The target was an integron-associated effector binding protein domain-containing protein, with the sequence: MANYTIEEKDSFVVLGFGTELKSDYTDYMGINKEKADFWHAVNEDGRLDALKAVATNDYIFIVNEAVNNKMMHYAGVLTDETLPEATRVIQFPKGEYVVVKGEAPTAEELANTVTGIAFGQALQEATDYAYVGGPNAAVVMDQQNGQVYGEMWIPVIKK

The starting design was a 70-residue minibinder: MTLEEIKKEVPFDKDEIDKVEKKLEGKSPGSKQIFIDYLEYRVKKEGGNFTSDSLLEVTLNVYINIKPLN

Binder helix 4 lay against target Y25, N64, A66, N69 and M71, and the loop after it reached target Y28 and F119. Binder helix 3 covered an adjoining, largely nonpolar patch that included target F119, L123, Y131, V132 and I157. All structures described here were computed, and the binding outcomes are predictions drawn from them rather than measurements.

## Variant 1: Y38→M + L60→F

Relative to the starting design, Y38→M + L60→F was predicted to leave binding about the same. Binder M38 retained the tyrosine's contacts with target Y131, V132 and G133, while binder F60 kept target Y25, N69 and M71 and exchanged A66 for K70. Binder N61 lost its hydrogen bonds to target A66 and Y131 at no evident net cost. The starting design remained the current lead.

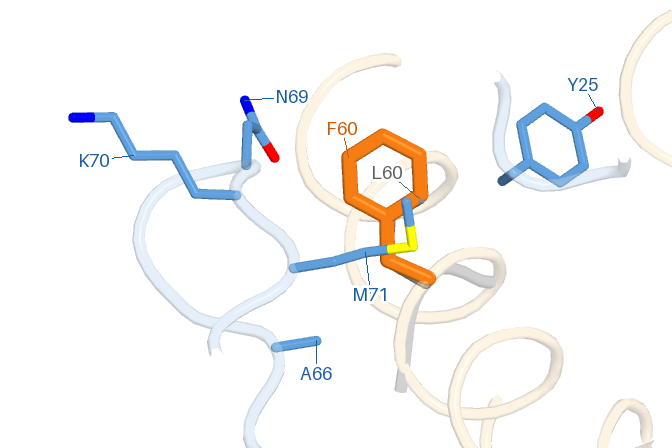
Binder L60→F, with the old side chain in gray, the new one in orange, and target Y25, A66, N69, K70 and M71 in blue. The close-ups each come from a single predicted structure, whose polar contacts are dashed; some don't hold up in repeat predictions, and the text doesn't count them.

## Variant 2: N61→V + I64→Q

The pair N61→V + I64→Q was predicted to impair binding and was dropped. Binder I64 had packed against target L21, N64 and M71, whereas glutamine only grazed target Y28 and I31. Binder V61 met target F119 and Y131 but lacked the asparagine's hydrogen bonds. Lost nonpolar packing was a plausible cause, although the substitutions were not separated.

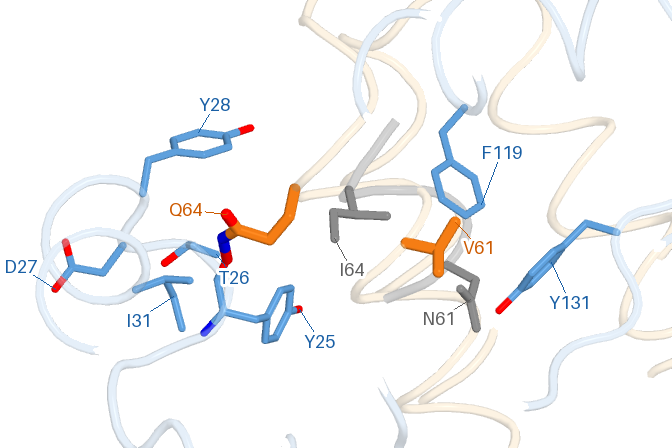
Binder I64→Q + N61→V near target Y25, Y28, I31, F119 and Y131, with the old binder laid onto the new pose.

## Variant 3: G30→Q + Y63→F

Combining G30→Q + Y63→F improved predicted binding, and this variant became the current lead. In binder helix 3, glutamine packed against target G120 and Q124, where glycine had scarcely reached Q124. Binder F63 stayed on target Y25 but left T26, and binder K23 traded a hydrogen bond to target Y25 for contact with T26. Either the added packing or the less polar ring could have supplied the gain.

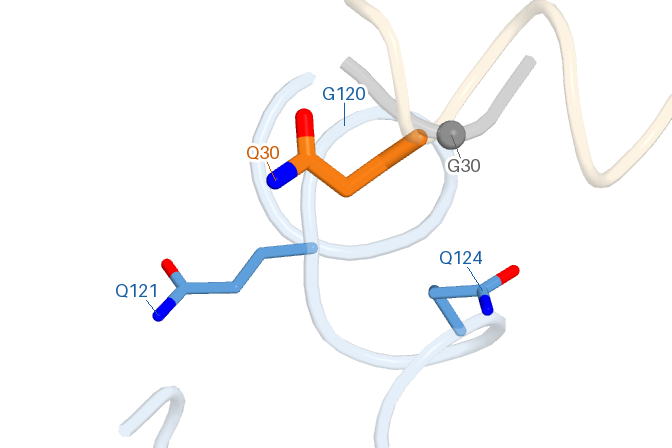
Binder G30→Q beside target G120, Q121 and Q124.

## Variant 4: F63→D + K67→M

F63→D + K67→M was predicted to impair binding severely. Binder D63 still met target Y25, but offered a small charged group in place of an aromatic face. At binder position 67, contact moved from target Y28 to Y25 and I31. The pose shifted, and binder helix 3 lost its contacts with target G120 and L123. Neither substitution was kept.

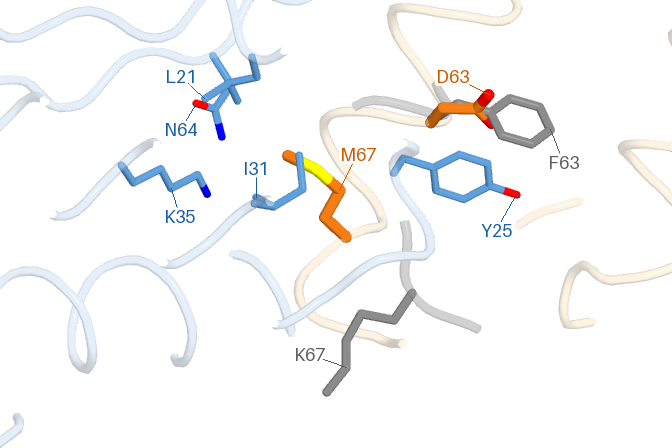
Binder K67→M + F63→D near target L21, Y25, I31, K35 and N64, with the old binder laid onto the new pose.

## Variant 5: L60→I

On its own, L60→I impaired predicted binding, so leucine stayed. Isoleucine kept target N69 and M71 and gained A66, but lost Y25 and K70. The neighboring binder N61 also came away from target A66. Since the two isomers are similarly hydrophobic, the result suggested that branching close to the backbone fitted this site poorly.

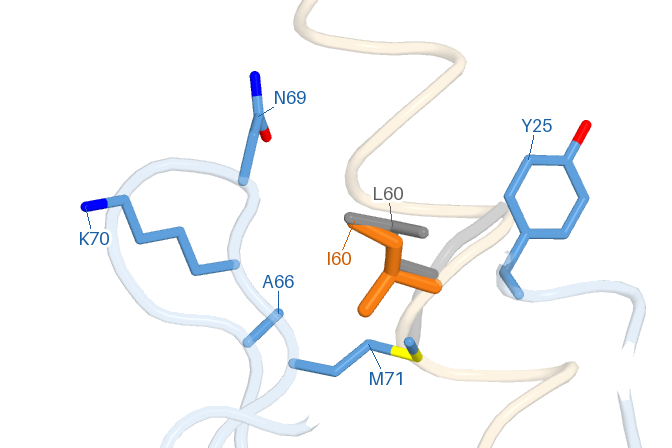
Binder L60→I among target Y25, A66, N69, K70 and M71.

## Variant 6: Q33→F + N61→Y

Predicted binding was impaired by Q33→F + N61→Y, and the current lead stood. Binder F33 touched target Q124, as glutamine had. Binder Y61 kept a hydrogen bond to the target A66 backbone and added contacts with E65 and G134, but binder I66 lost target F119. The larger ring may have disturbed nearby packing, though its effect was not isolated.

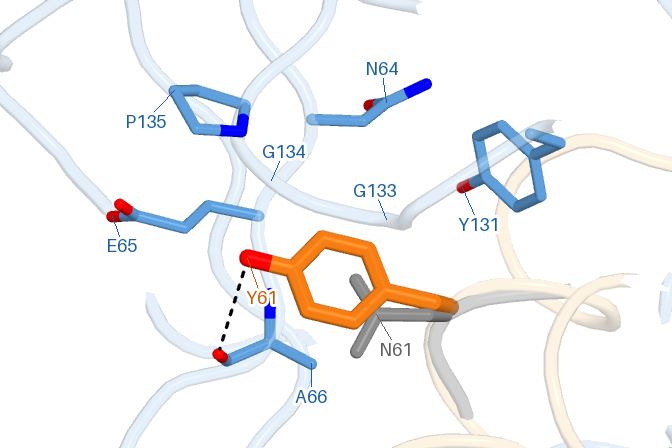
Binder N61→Y near target E65, A66, Y131, G133 and G134.

## Variant 7: D37→L

D37→L was predicted to impair binding and was not retained. The aspartate had made only marginal contact with target Q124 and K159, and leucine found no stable partner. Elsewhere, binder I34 and I66 both lost target F119, so the cost may have arisen indirectly, through poorer packing on that ring.

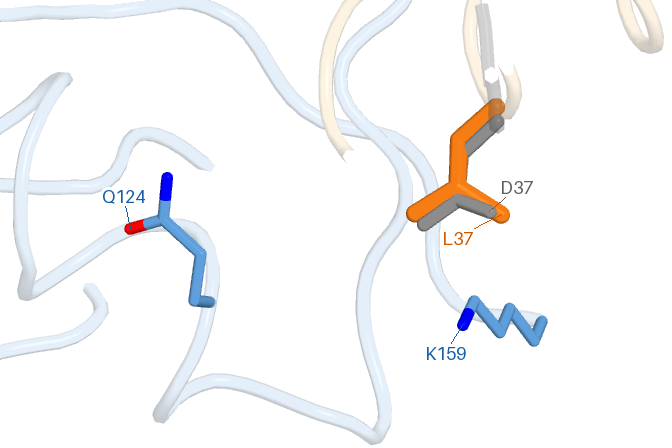
Binder D37→L with target Q124 and K159.

## Variant 8: Y38→E + L60→V

A large impairment of binding was predicted for Y38→E + L60→V, which was discarded. Binder E38 held only target V132, giving up Y131, G133 and a hydrogen bond to the V132 backbone. Binder V60 reached only target M71, losing Y25, N69 and K70. Packing thus thinned on helices 3 and 4 at once, which probably explained the size of the effect.

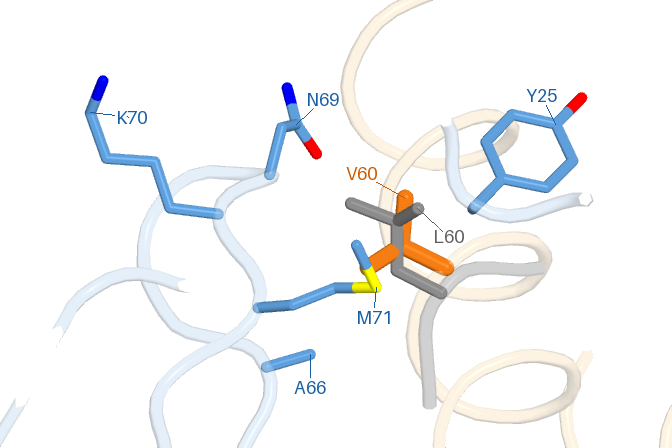
Binder L60→V with target Y25, A66, N69, K70 and M71.

## Variant 9: K27→Y + Q30→G

K27→Y + Q30→G was predicted to improve binding and became the current lead. Binder Y27, in a loop, brushed target T26, where lysine had made no lasting contact. The restored binder G30 gave up packing on target G120 and Q124 but hydrogen-bonded to Q124 through its backbone. These modest changes did not clearly explain the gain, but they showed that glutamine was dispensable here.

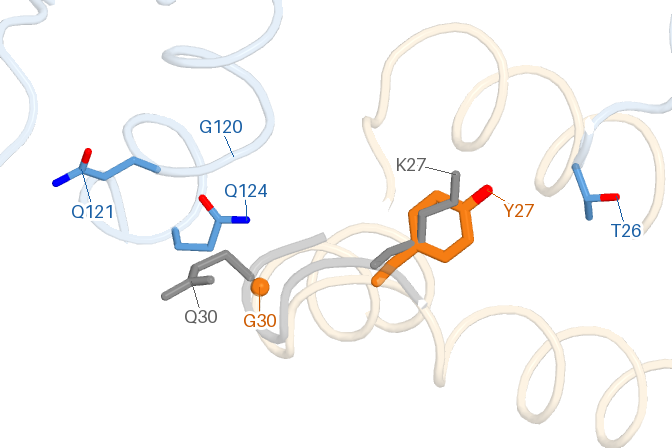
Binder Q30→G + K27→Y with target T26, G120, Q121 and Q124.

## Variant 10: Y38→D + L56→M

With Y38→D + L56→M, predicted binding was essentially unchanged, and the current lead was kept. Binder D38 retained target V132 but lost Y131 and G133, while binder M56 added target Y25 to the existing N69 contact. Either the ring at binder position 38 mattered less than its contacts implied, or methionine compensated for its removal.

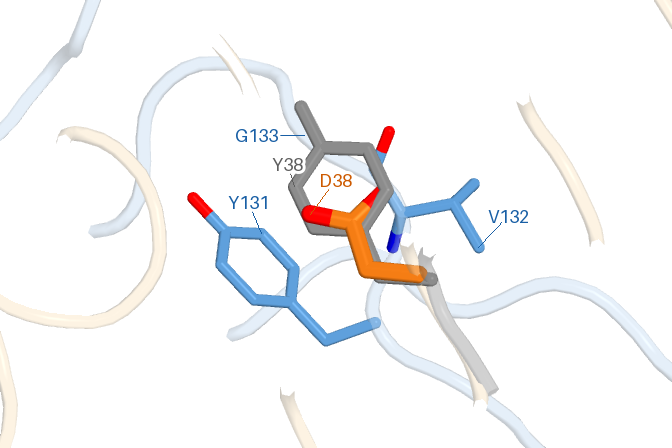
Binder Y38→D beside target Y131, V132 and G133.

## Variant 11: T59→Y

The substitution T59→Y was predicted to impair binding and was set aside. Tyrosine packed against target Y25, as threonine had, and added a hydrogen bond to it. However, binder K23, L60 and I64 lost target T26, K70 and L21, respectively. Accommodating the larger ring apparently cost more than the new bond returned.

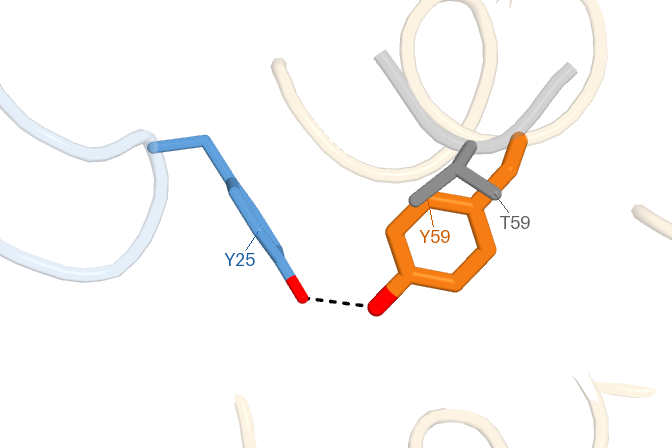
Binder T59→Y next to target Y25.

## Variant 12: E57→D

E57→D made no appreciable difference to predicted binding and was not adopted. Both acidic side chains only skimmed target A66 and N69, consistent with a peripheral position. Binder N61 gained contact with target G133, while binder N65 lost its hydrogen bond to target N136.

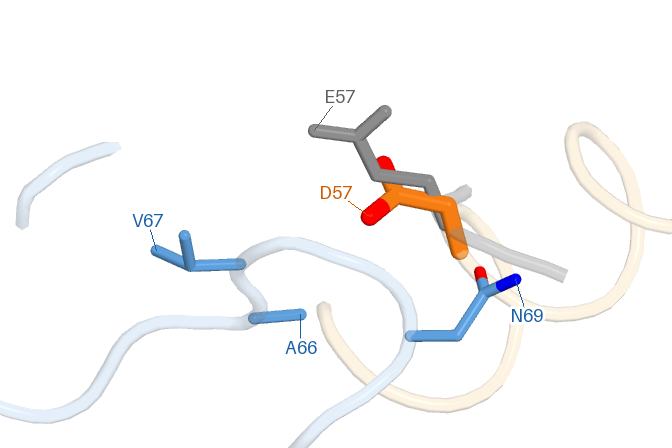
Binder E57→D near target A66, V67 and N69.

## Variant 13: L56→V + I64→T

Together, L56→V + I64→T impaired predicted binding, and neither was carried forward. Binder V56 preserved the contact with target N69, but binder T64 kept only target N64, losing L21 and M71. As in variant 2, a polar replacement for binder I64 left those nonpolar side chains, making it the likelier cause.

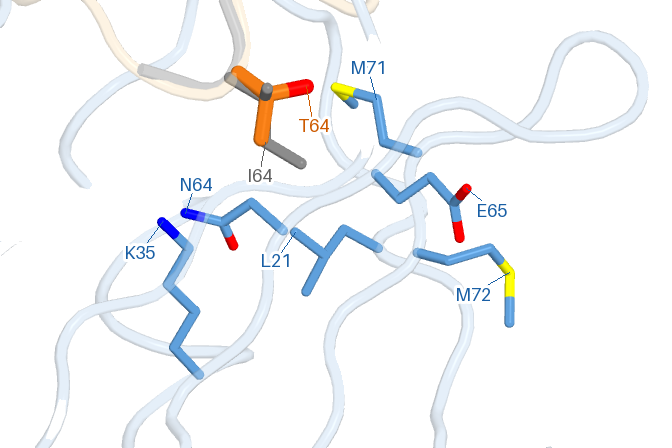
Binder I64→T among target L21, K35, N64 and M71.

## Variant 14: Y27→R + F63→W

Y27→R + F63→W was predicted to impair binding greatly and was rejected. Binder R27 lost the tyrosine's light contact with target T26, while binder W63 remained on target Y25. Binder L60 moved from target K70 to A66, and binder N65 lost its hydrogen bond to target N136. The bulkier indole may have strained the fit of helix 4, but the contacts did not account for so large an effect.

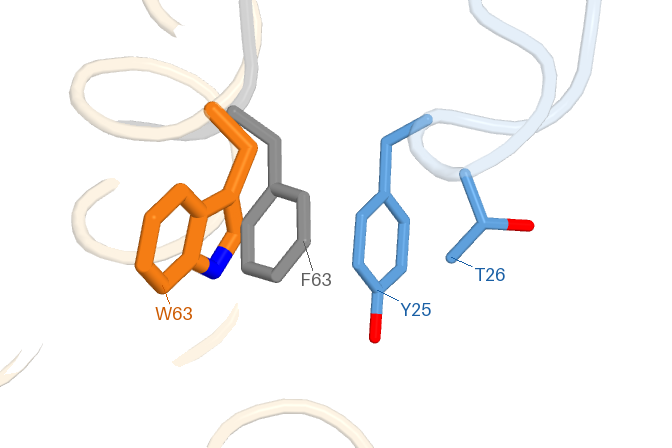
Binder F63→W beside target Y25 and T26.

## Variant 15: D37→A

Predicted binding held about level with D37→A, leaving the current lead in place. In that lead, binder D37 formed a salt bridge with target K159, whereas alanine made no persistent contact. The bridge therefore seemed to contribute little, and the earlier cost of leucine more likely reflected its bulk or hydrophobicity than the missing charge.

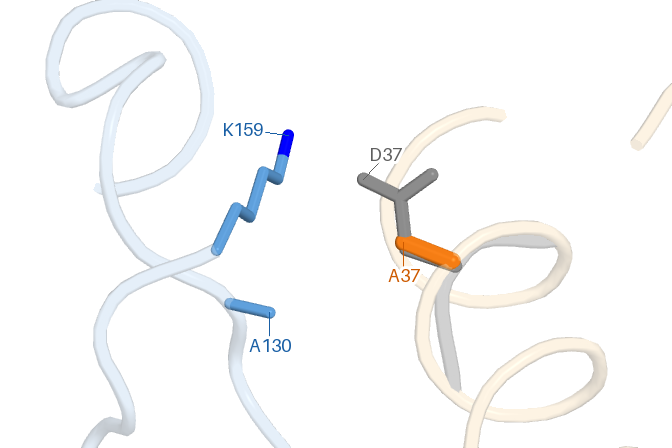
Binder D37→A with target A130 and K159.

## Variant 16: K23→E

The charge reversal K23→E was predicted to improve binding, and the variant became the current lead. Glutamate in binder helix 2 packed against target T26, as lysine had, and binder N61 regained target G133. The gain belonged to this single substitution, but its direct contacts did not explain it. A more favorable local charge balance was one possibility.

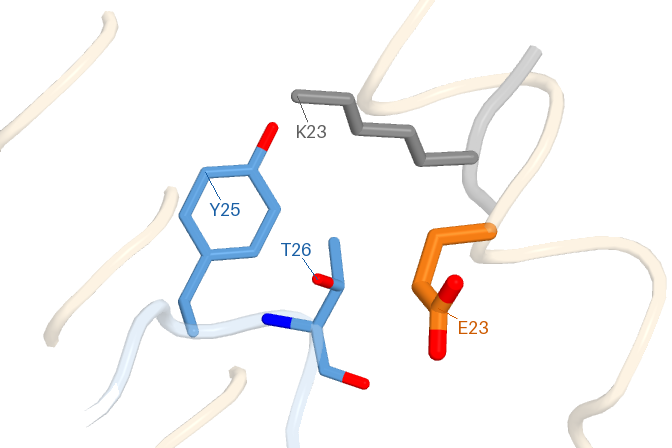
Binder K23→E near target Y25 and T26.

## Variant 17: D13→L + F63→L

For D13→L + F63→L, the prediction was impaired binding, and the pair was dropped. Binder position 13 had no stable target contact in either form. Binder L63 still met target Y25, and binder E23 gained contact with it, but binder K19 and V20 left that ring and K19 lost a salt bridge to target D24. Leucine may have supported this cluster less well than phenylalanine, although an indirect effect of D13→L was not excluded.

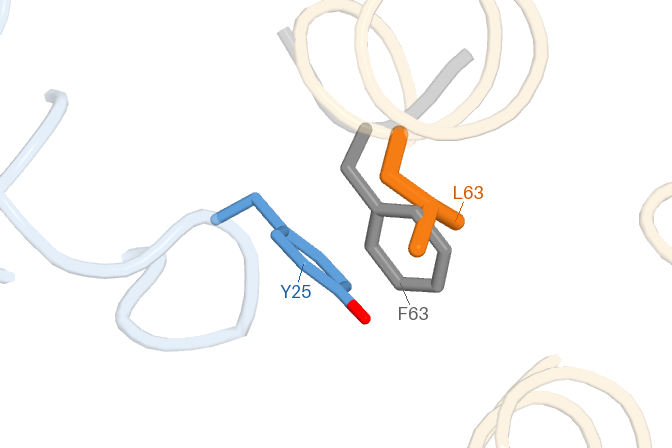
Binder F63→L against target Y25.

## Variant 18: F63→R + I66→L

F63→R + I66→L strongly impaired predicted binding, so the current lead was retained. Binder R63 contacted target Y25 and Y28 and hydrogen-bonded to the Y25 backbone, but binder V20 lost that tyrosine. Binder L66 only grazed target Y28 and F119, whereas isoleucine had packed against F119. Both the charge beside target Y25 and the looser packing could have contributed.

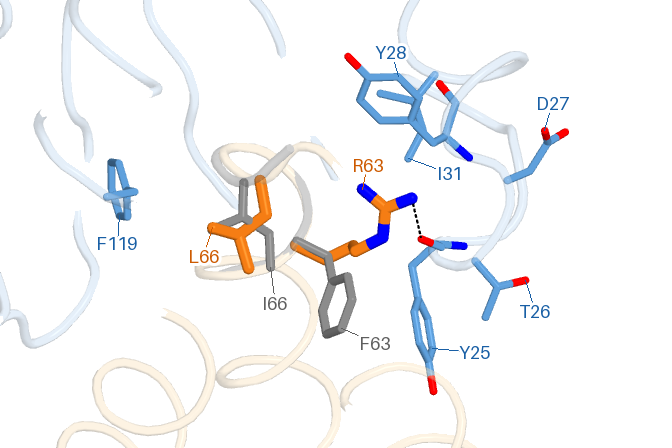
Binder F63→R + I66→L near target Y25, Y28 and F119.

## Final design and target preferences

The best design overall was variant 16: MTLEEIKKEVPFDKDEIDKVEKELEGYSPGSKQIFIDYLEYRVKKEGGNFTSDSLLEVTLNVFINIKPLN

It differed from the start by K23→E + K27→Y + Y63→F and was predicted to bind far better, with a confidently modeled interface.

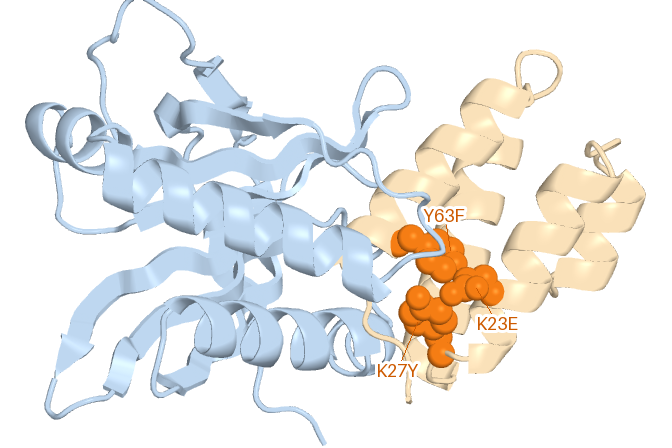
The whole final complex, with the target in pale blue, the binder in pale orange, and side chains that differ from the start as orange spheres.

The predictions favored a closely fitted, largely nonpolar face on binder helix 4. This meant leucine at position 60 against target Y25, N69, K70 and M71, phenylalanine at 63 on target Y25, and isoleucine at 64 against target L21 and M71. Phenylalanine at binder position 60 was also tolerated in one pair. Compact polar binder residues completed the face: T59 on target Y25, N61 at target A66 and Y131, and N65, never varied, at target N64 and N136. Both variants replacing binder N61 fared worse, although its original hydrogen bonds were lost in others without net cost.

Around this core, the predictions favored glutamate over lysine at binder position 23, and binder Y27 together with G30. Binder K19 and V20 also covered target Y25, binder I66 held target F119, and binder I34, Y38 and Y41 spanned the patch around target Y131 and V132. Binder positions 37 and 57 accepted alanine and aspartate, respectively.

Single substitutions argued against a β-branched residue at binder position 60, a large ring at 59 and leucine at 37. With less certainty, paired substitutions argued against polar residues at binder position 64 and against charged, aliphatic or oversized residues at 63. Overall, the predictions favored preserving the packing around target Y25, M71 and F119 over adding bulk or hydrogen bonds at its expense.